Designing a minibinder for an ArnR1-like protein

The target is an archaeal protein containing an ArnR1-like winged helix-turn-helix domain, and the sequence here may be just one domain of it.

Target sequence: MLNNYSDEEIKADIMYKLMRRGCWGAKYLPLESLVYWLSKKIKKNGKRIRKLIKELIKEGYLLAHKGGKTISLNPSLSNEIIKYIERIIG

Our starting binder, a helical chain of 69 residues: SKEAMKLHKKLDALEKLSPRERIKVLKKILRLVKKGLASGKLSKDDADFFKDEVAEARRQAEREIAAAQ

Predicted complex (target, then binder):
Amino acid sequence: MLNNYSDEEIKADIMYKLMRRGCWGAKYLPLESLVYWLSKKIKKNGKRIRKLIKELIKEGYLLAHKGGKTISLNPSLSNEIIKYIERIIG
Amino acid sequence: SKEAMKLHKKLDALEKLSPRERIKVLKKILRLVKKGLASGKLSKDDADFFKDEVAEARRQAEREIAAAQ
Repeated sequence: MLNNYSDEEIKADIMYKLMRRGCWGAKYLPLESLVYWLSKKIKKNGKRIRKLIKELIKEGYLLAHKGGKTISLNPSLSNEIIKYIERIIG
Repeated sequence: SKEAMKLHKKLDALEKLSPRERIKVLKKILRLVKKGLASGKLSKDDADFFKDEVAEARRQAEREIAAAQ
């Protein structure tokens, strides 16, 4: 069941959880807490979750801070992020 | 960190408690967050995360108490 989530669905959920906490720009969220939070829903996929977070950083949707220990949403792409989440999560 | 993981597990355990019990435990969790920060076992970012978790969980418990009256 949990392994049936698409990469896009997981990416949208990552960004949604950051958005729920208002973690834009300089408001950081610890990477390990985000992985823990997502892993409760998507069991045995911590490696996949970390890979997708790295992809989101490369794509510009997420900002990495403090050597990658914390992350936030990129406010320069706020409209793109909101539309991404809406398209996938609805 | 080990301290952050312990706090995550304590927060997970709140689900089965009454709203009044959750508030009681949340006060204890907040004290542990402050202690962890002061001792260096929690980073500032971890402490801020858990303070936000505690505040949201407390607001939810208070809403449930109000709704039951």

The site on the target combines R20, R21, S33, Y36, W37 and K40, in helices, with K27, L29, P30 and K66, in loops. The starting binder meets the target through M5, H8 and D12 on helix 1 and D45, F49 and E53 on helix 3. Every structure and outcome here is computed, not measured in an assay. Each design is made from, and compared with, the best so far, which we call the incumbent.

1. Q: Can I order A57R without worrying about losing binding? A: Yes, binding is predicted to improve, and this design becomes the incumbent. Neither alanine nor arginine at this helix 3 position keeps a lasting contact with the target, so the contacts do not explain the gain.

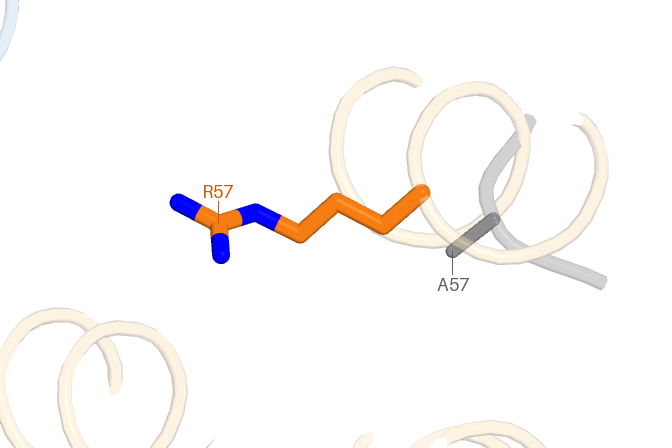
A57R, old side chain gray and new one orange, with no target residues (blue in close-ups) near enough to draw. Throughout, dashed lines are the polar contacts of just the one model drawn; some don't hold up in repeat predictions, and the text doesn't count them.

2. Q: Does E53F/E56W gain or lose affinity for the target? A: It loses a great deal of predicted affinity. On the incumbent's helix 3, E53 forms a salt bridge with target R21, while E56 grazes target R20. The variant cannot be placed reliably. Losing the bridge may matter, but the two mutations cannot be separated.

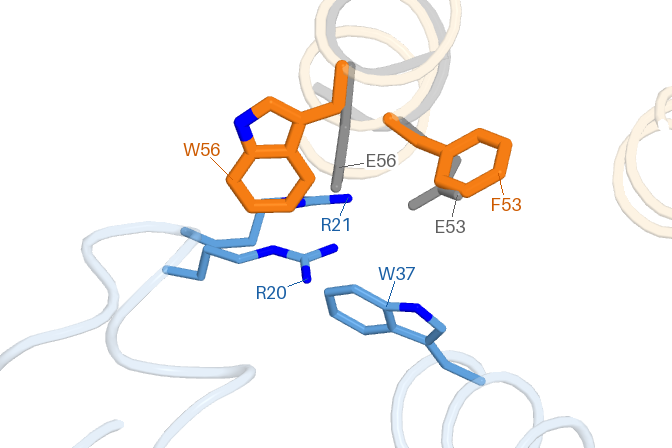
E53F/E56W overlaid on the earlier pose, with target R20, R21 and W37.

3. Q: Does F49H make the binder less effective? A: Yes, it is predicted to be less effective. F49, on helix 3, rests against target L29, P30, S33 and W37. Histidine is smaller and more polar, but with no dependable model of this complex, the cause of the loss remains open.

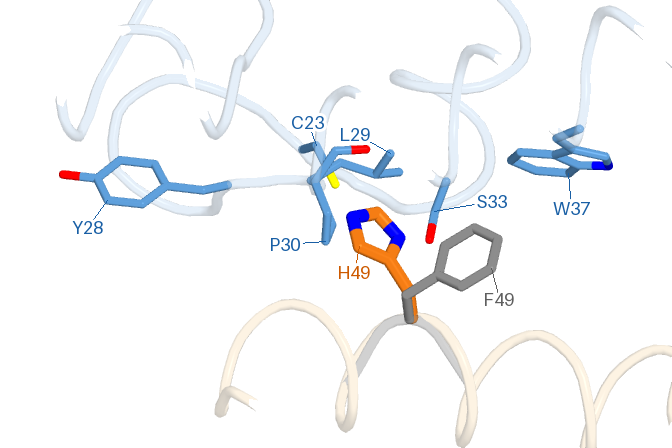
F49H overlaid on the earlier pose, near target L29, P30, S33 and W37.

4. Q: Can I order F49Y without sacrificing binding? A: Yes, binding is expected to hold steady, though the incumbent stays. Tyrosine keeps the contacts with target L29, P30 and S33 and trades W37 for R21, suggesting that a similar ring serves about as well. Binder E15 gains a salt bridge to target K40, while binder R57 brings a like charge near that lysine.

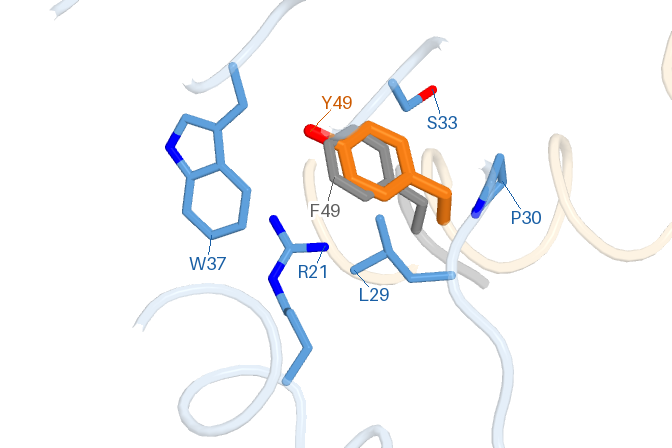
F49Y with target R21, L29, P30, S33 and W37.

5. Q: Tell me, does D52F/E53L gain or lose affinity? A: It loses heavily in the prediction, and no trustworthy pose emerges. In the incumbent, D52 lies against target R21 and E53 pairs with its charge. Making both helix 3 acids hydrophobic plausibly leaves that arginine without a partner.

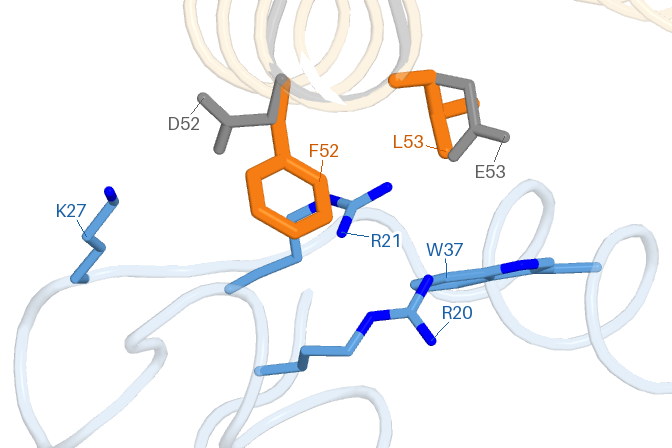
D52F/E53L overlaid on the earlier pose, with target R20, R21, K27 and W37.

6. Q: Does D46M/F49S render the binder less effective? A: Yes, modelled binding is weaker. On helix 3, D46 only brushes target P30 and S33, and methionine settles against P30. Serine at 49 keeps only P30 from the patch that phenylalanine covers. Binder S1 gains a backbone hydrogen bond with target E32, but binder E53 loses its bridge to target R21. The losses seem to outweigh the gains.

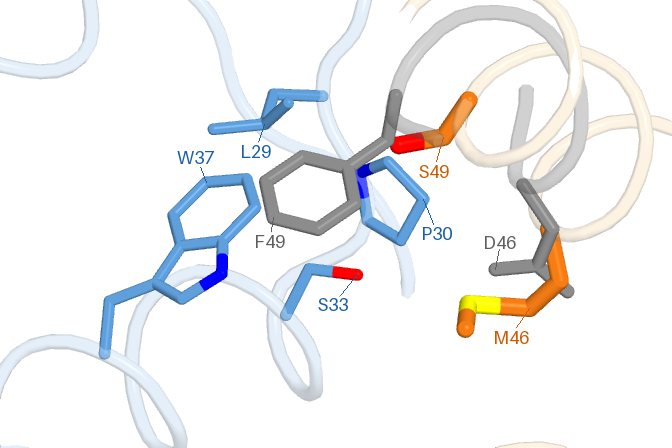
D46M/F49S with target L29, P30, S33 and W37.

7. Q: Can I order D46N/E56F without fear of weaker binding? A: Yes, predicted binding improves, and both mutations carry forward. N46 only skims target P30. Where E56 hardly reaches target R20, F56 lies against both R20 and R21, and binder E53 now also touches target W37. Aromatic rings pack well against arginine, making F56 the likelier contributor, although this pair does not isolate it.

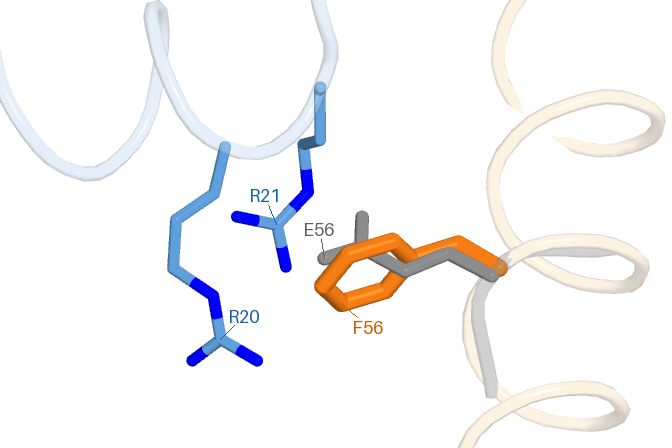
E56F with target R20 and R21, the old binder overlaid on the new pose.

8. Q: Is affinity gained or lost with H8W/D12Y? A: Predicted affinity is lost. On helix 1, H8 hydrogen-bonds to target S33 and nestles against Y36 and W37, while D12 hydrogen-bonds to target Y36 and forms a salt bridge with K40. The variant sits differently: W8 meets target W37, K40 and K41, and Y12 touches target K43 and hydrogen-bonds to the K40 backbone. The larger rings may not fit the original polar network.

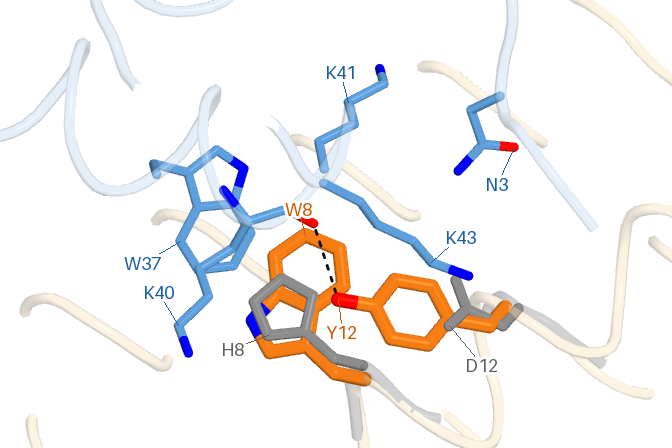
H8W/D12Y near target W37, K40, K41 and K43, the old binder overlaid on the new pose.

9. Q: With N46 and F56 in place, does F49H make the binder less effective? A: Yes, far less effective by prediction. The incumbent's F49 still covers target L29, P30, S33 and W37, and the histidine variant again finds no convincing placement. The added mutations evidently do not compensate.

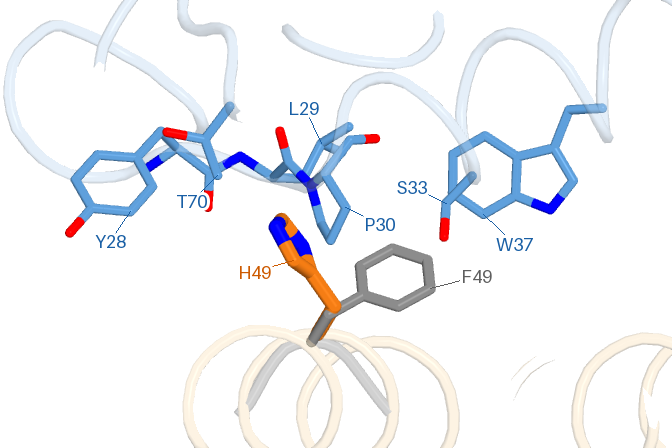
F49H overlaid on the earlier pose, near target Y28, L29, P30, S33 and W37.

10. Q: Can I order D12E/F49L and count on keeping binding? A: No, binding is predicted to drop sharply, and the pose is uncertain. Glutamate keeps the charge at 12, but its extra length may spoil the fit to target Y36 and K40. Leucine stays hydrophobic but offers no ring to target L29 and P30. Either change could be responsible.

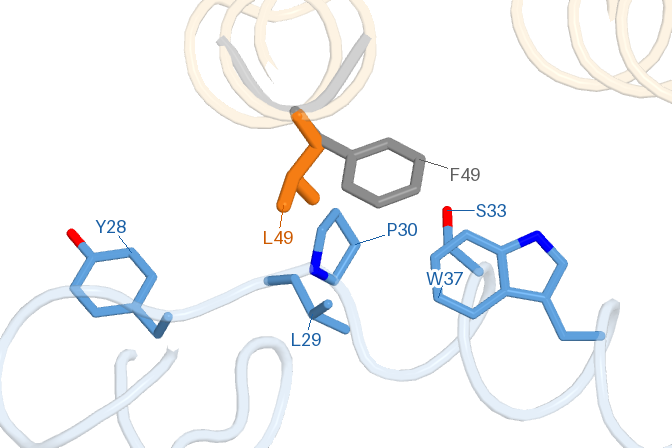
F49L overlaid on the earlier pose, near target L29, P30, S33 and W37.

11. Q: Does D45M/D52P gain or lose affinity? A: It suffers a large computed loss, with no reliable pose. The mutations remove the acids behind two salt bridges, binder D45 to target K66 and binder D52 to target K27. Proline may also distort helix 3, so charge need not be the whole story.

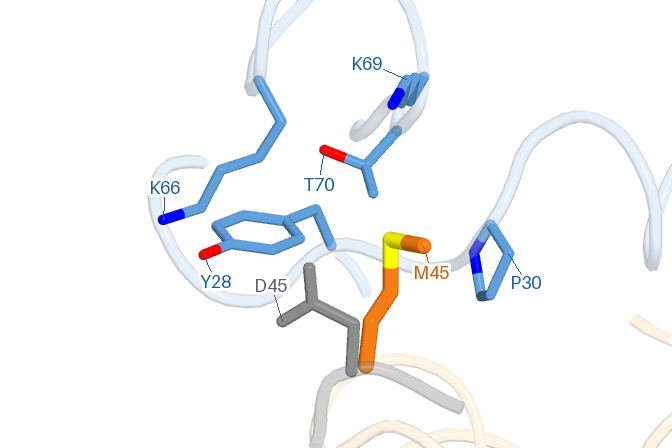
D45M with target Y28, P30, K66, K69 and T70.

12. Q: Does L7F/Q60E leave the binder less effective? A: No, it is predicted to be more effective, and it becomes the incumbent. Position 7, on helix 1, has no persistent target contact before or after. On helix 3, Q60 merely grazes target R20, whereas E60 forms a salt bridge with it. Binder E15 also gains a bridge to target K40. Charge pairing is a plausible reason, though F7 may contribute indirectly.

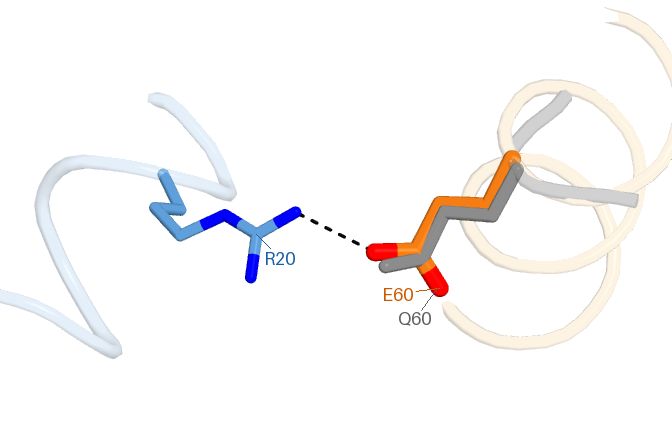
Q60E with target R20.

13. Q: Can I order D12Y/F49Q without putting binding at risk? A: No, expected binding falls steeply. Tyrosine removes the charge that pairs with target K40, and glutamine removes the ring lying against target L29, P30, S33 and W37. Both helices may lose their footing, but the variant's placement is too doubtful to tell.

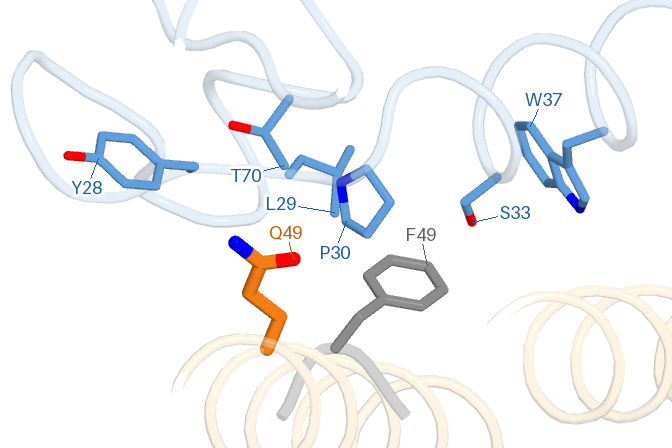
F49Q near target L29, P30, S33 and W37.

14. Q: Tell me, does F56E gain or lose affinity? A: It loses much of its predicted affinity, even though the restored glutamate forms salt bridges with target R20 and R21. The ring's packing against those arginines disappears, and binder H8 and E53 both lose touch with target W37. Binder D45 shifts its packing from target K66 to T70, and binder D52 meets target R21. This single mutation suggests that aromatic packing is worth more at 56 than opposite charge.

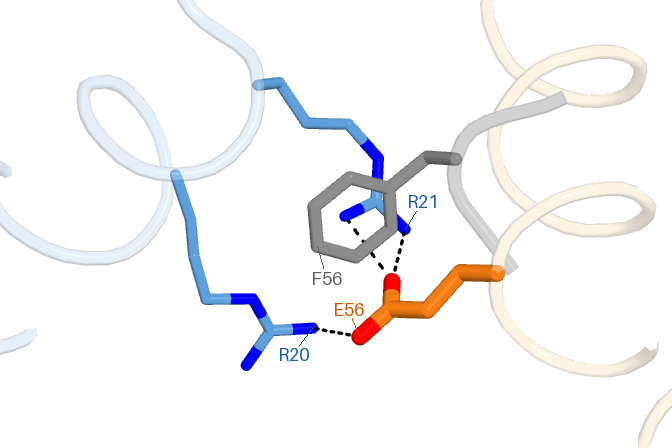
F56E with target R20 and R21.

15. Q: Does M5L/F49H render the binder less effective? A: No, it is modelled as more effective, and both mutations are kept. On helix 1, L5 leans on target Y36 as methionine does. H49 retains target L29 and P30, gives up W37 and hydrogen-bonds to S33, while binder D45 stops packing against target K66. The hydrogen bond may help, yet F49H alone loses twice. The difference could lie in M5L, the inherited L7F/Q60E, or both.

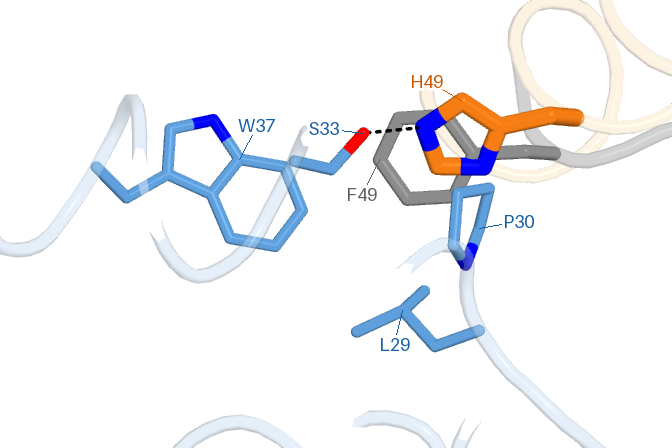
F49H with target L29, P30, S33 and W37.

16. Q: Does the D12Q/E60Y variant gain or lose affinity? A: It loses by a wide predicted margin and has no dependable pose. Neutral side chains cannot reproduce the salt bridges from binder D12 to target K40 and binder E60 to target R20. That probably matters, though we cannot divide the loss between them.

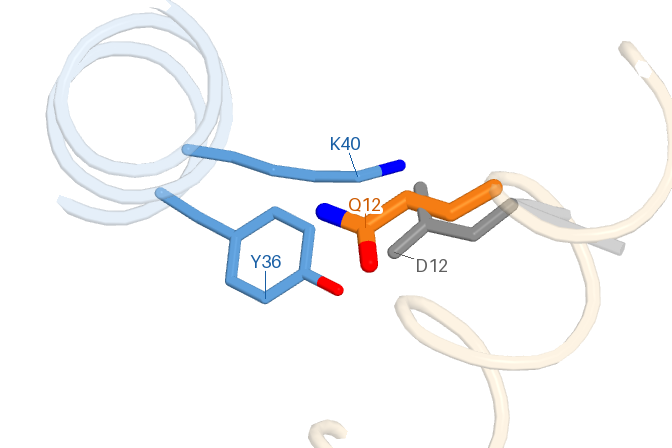
D12Q overlaid on the earlier pose, with target Y36 and K40.

The best overall is design 15, which carries M5L/L7F/D46N/F49H/E56F/A57R/Q60E. It is predicted to bind far better than the starting binder, and its interface is modelled with confidence.

Its sequence: SKEALKFHKKLDALEKLSPRERIKVLKKILRLVKKGLASGKLSKDNADHFKDEVAFRRREAEREIAAAQ

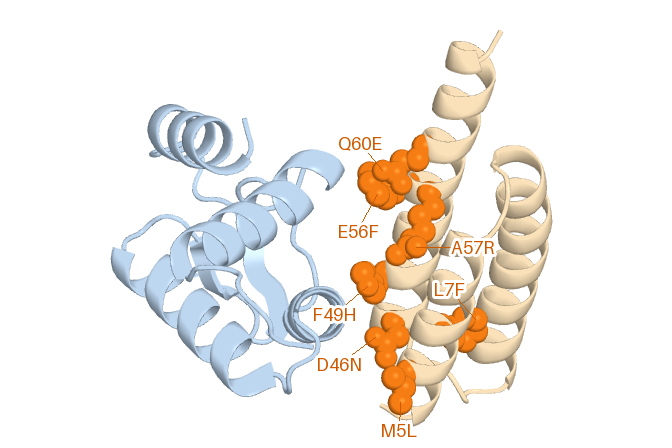
The final complex, target pale blue and binder pale orange, with side chains that differ from the start as orange spheres.

So what does this target want? The predictions favor acids facing its basic residues: binder D12 and E15 at target K40, D45 at K66, E53 at R21 and E60 at R20. Every design replacing D12, D45, D52 or E53 fares worse, although each changes two residues at once. At binder position 56, however, they favor phenylalanine against target R20 and R21, and glutamate does much worse despite its salt bridges.

On helix 1, the favored arrangement has a hydrophobic residue at 5 against target Y36 and histidine at 8 hydrogen-bonded to target S33. At binder position 49, the predictions prefer a ring over target L29 and P30: phenylalanine and tyrosine perform alike, while histidine succeeds only in the final combination. They also favor R57, without a clear reason, since it ends up near the like charge of target R21, as binder R63 does near target R20. The paired mutations caution against bulky rings at 8 and 12, nonaromatic residues at 49, hydrophobic replacements for E53 and proline within helix 3.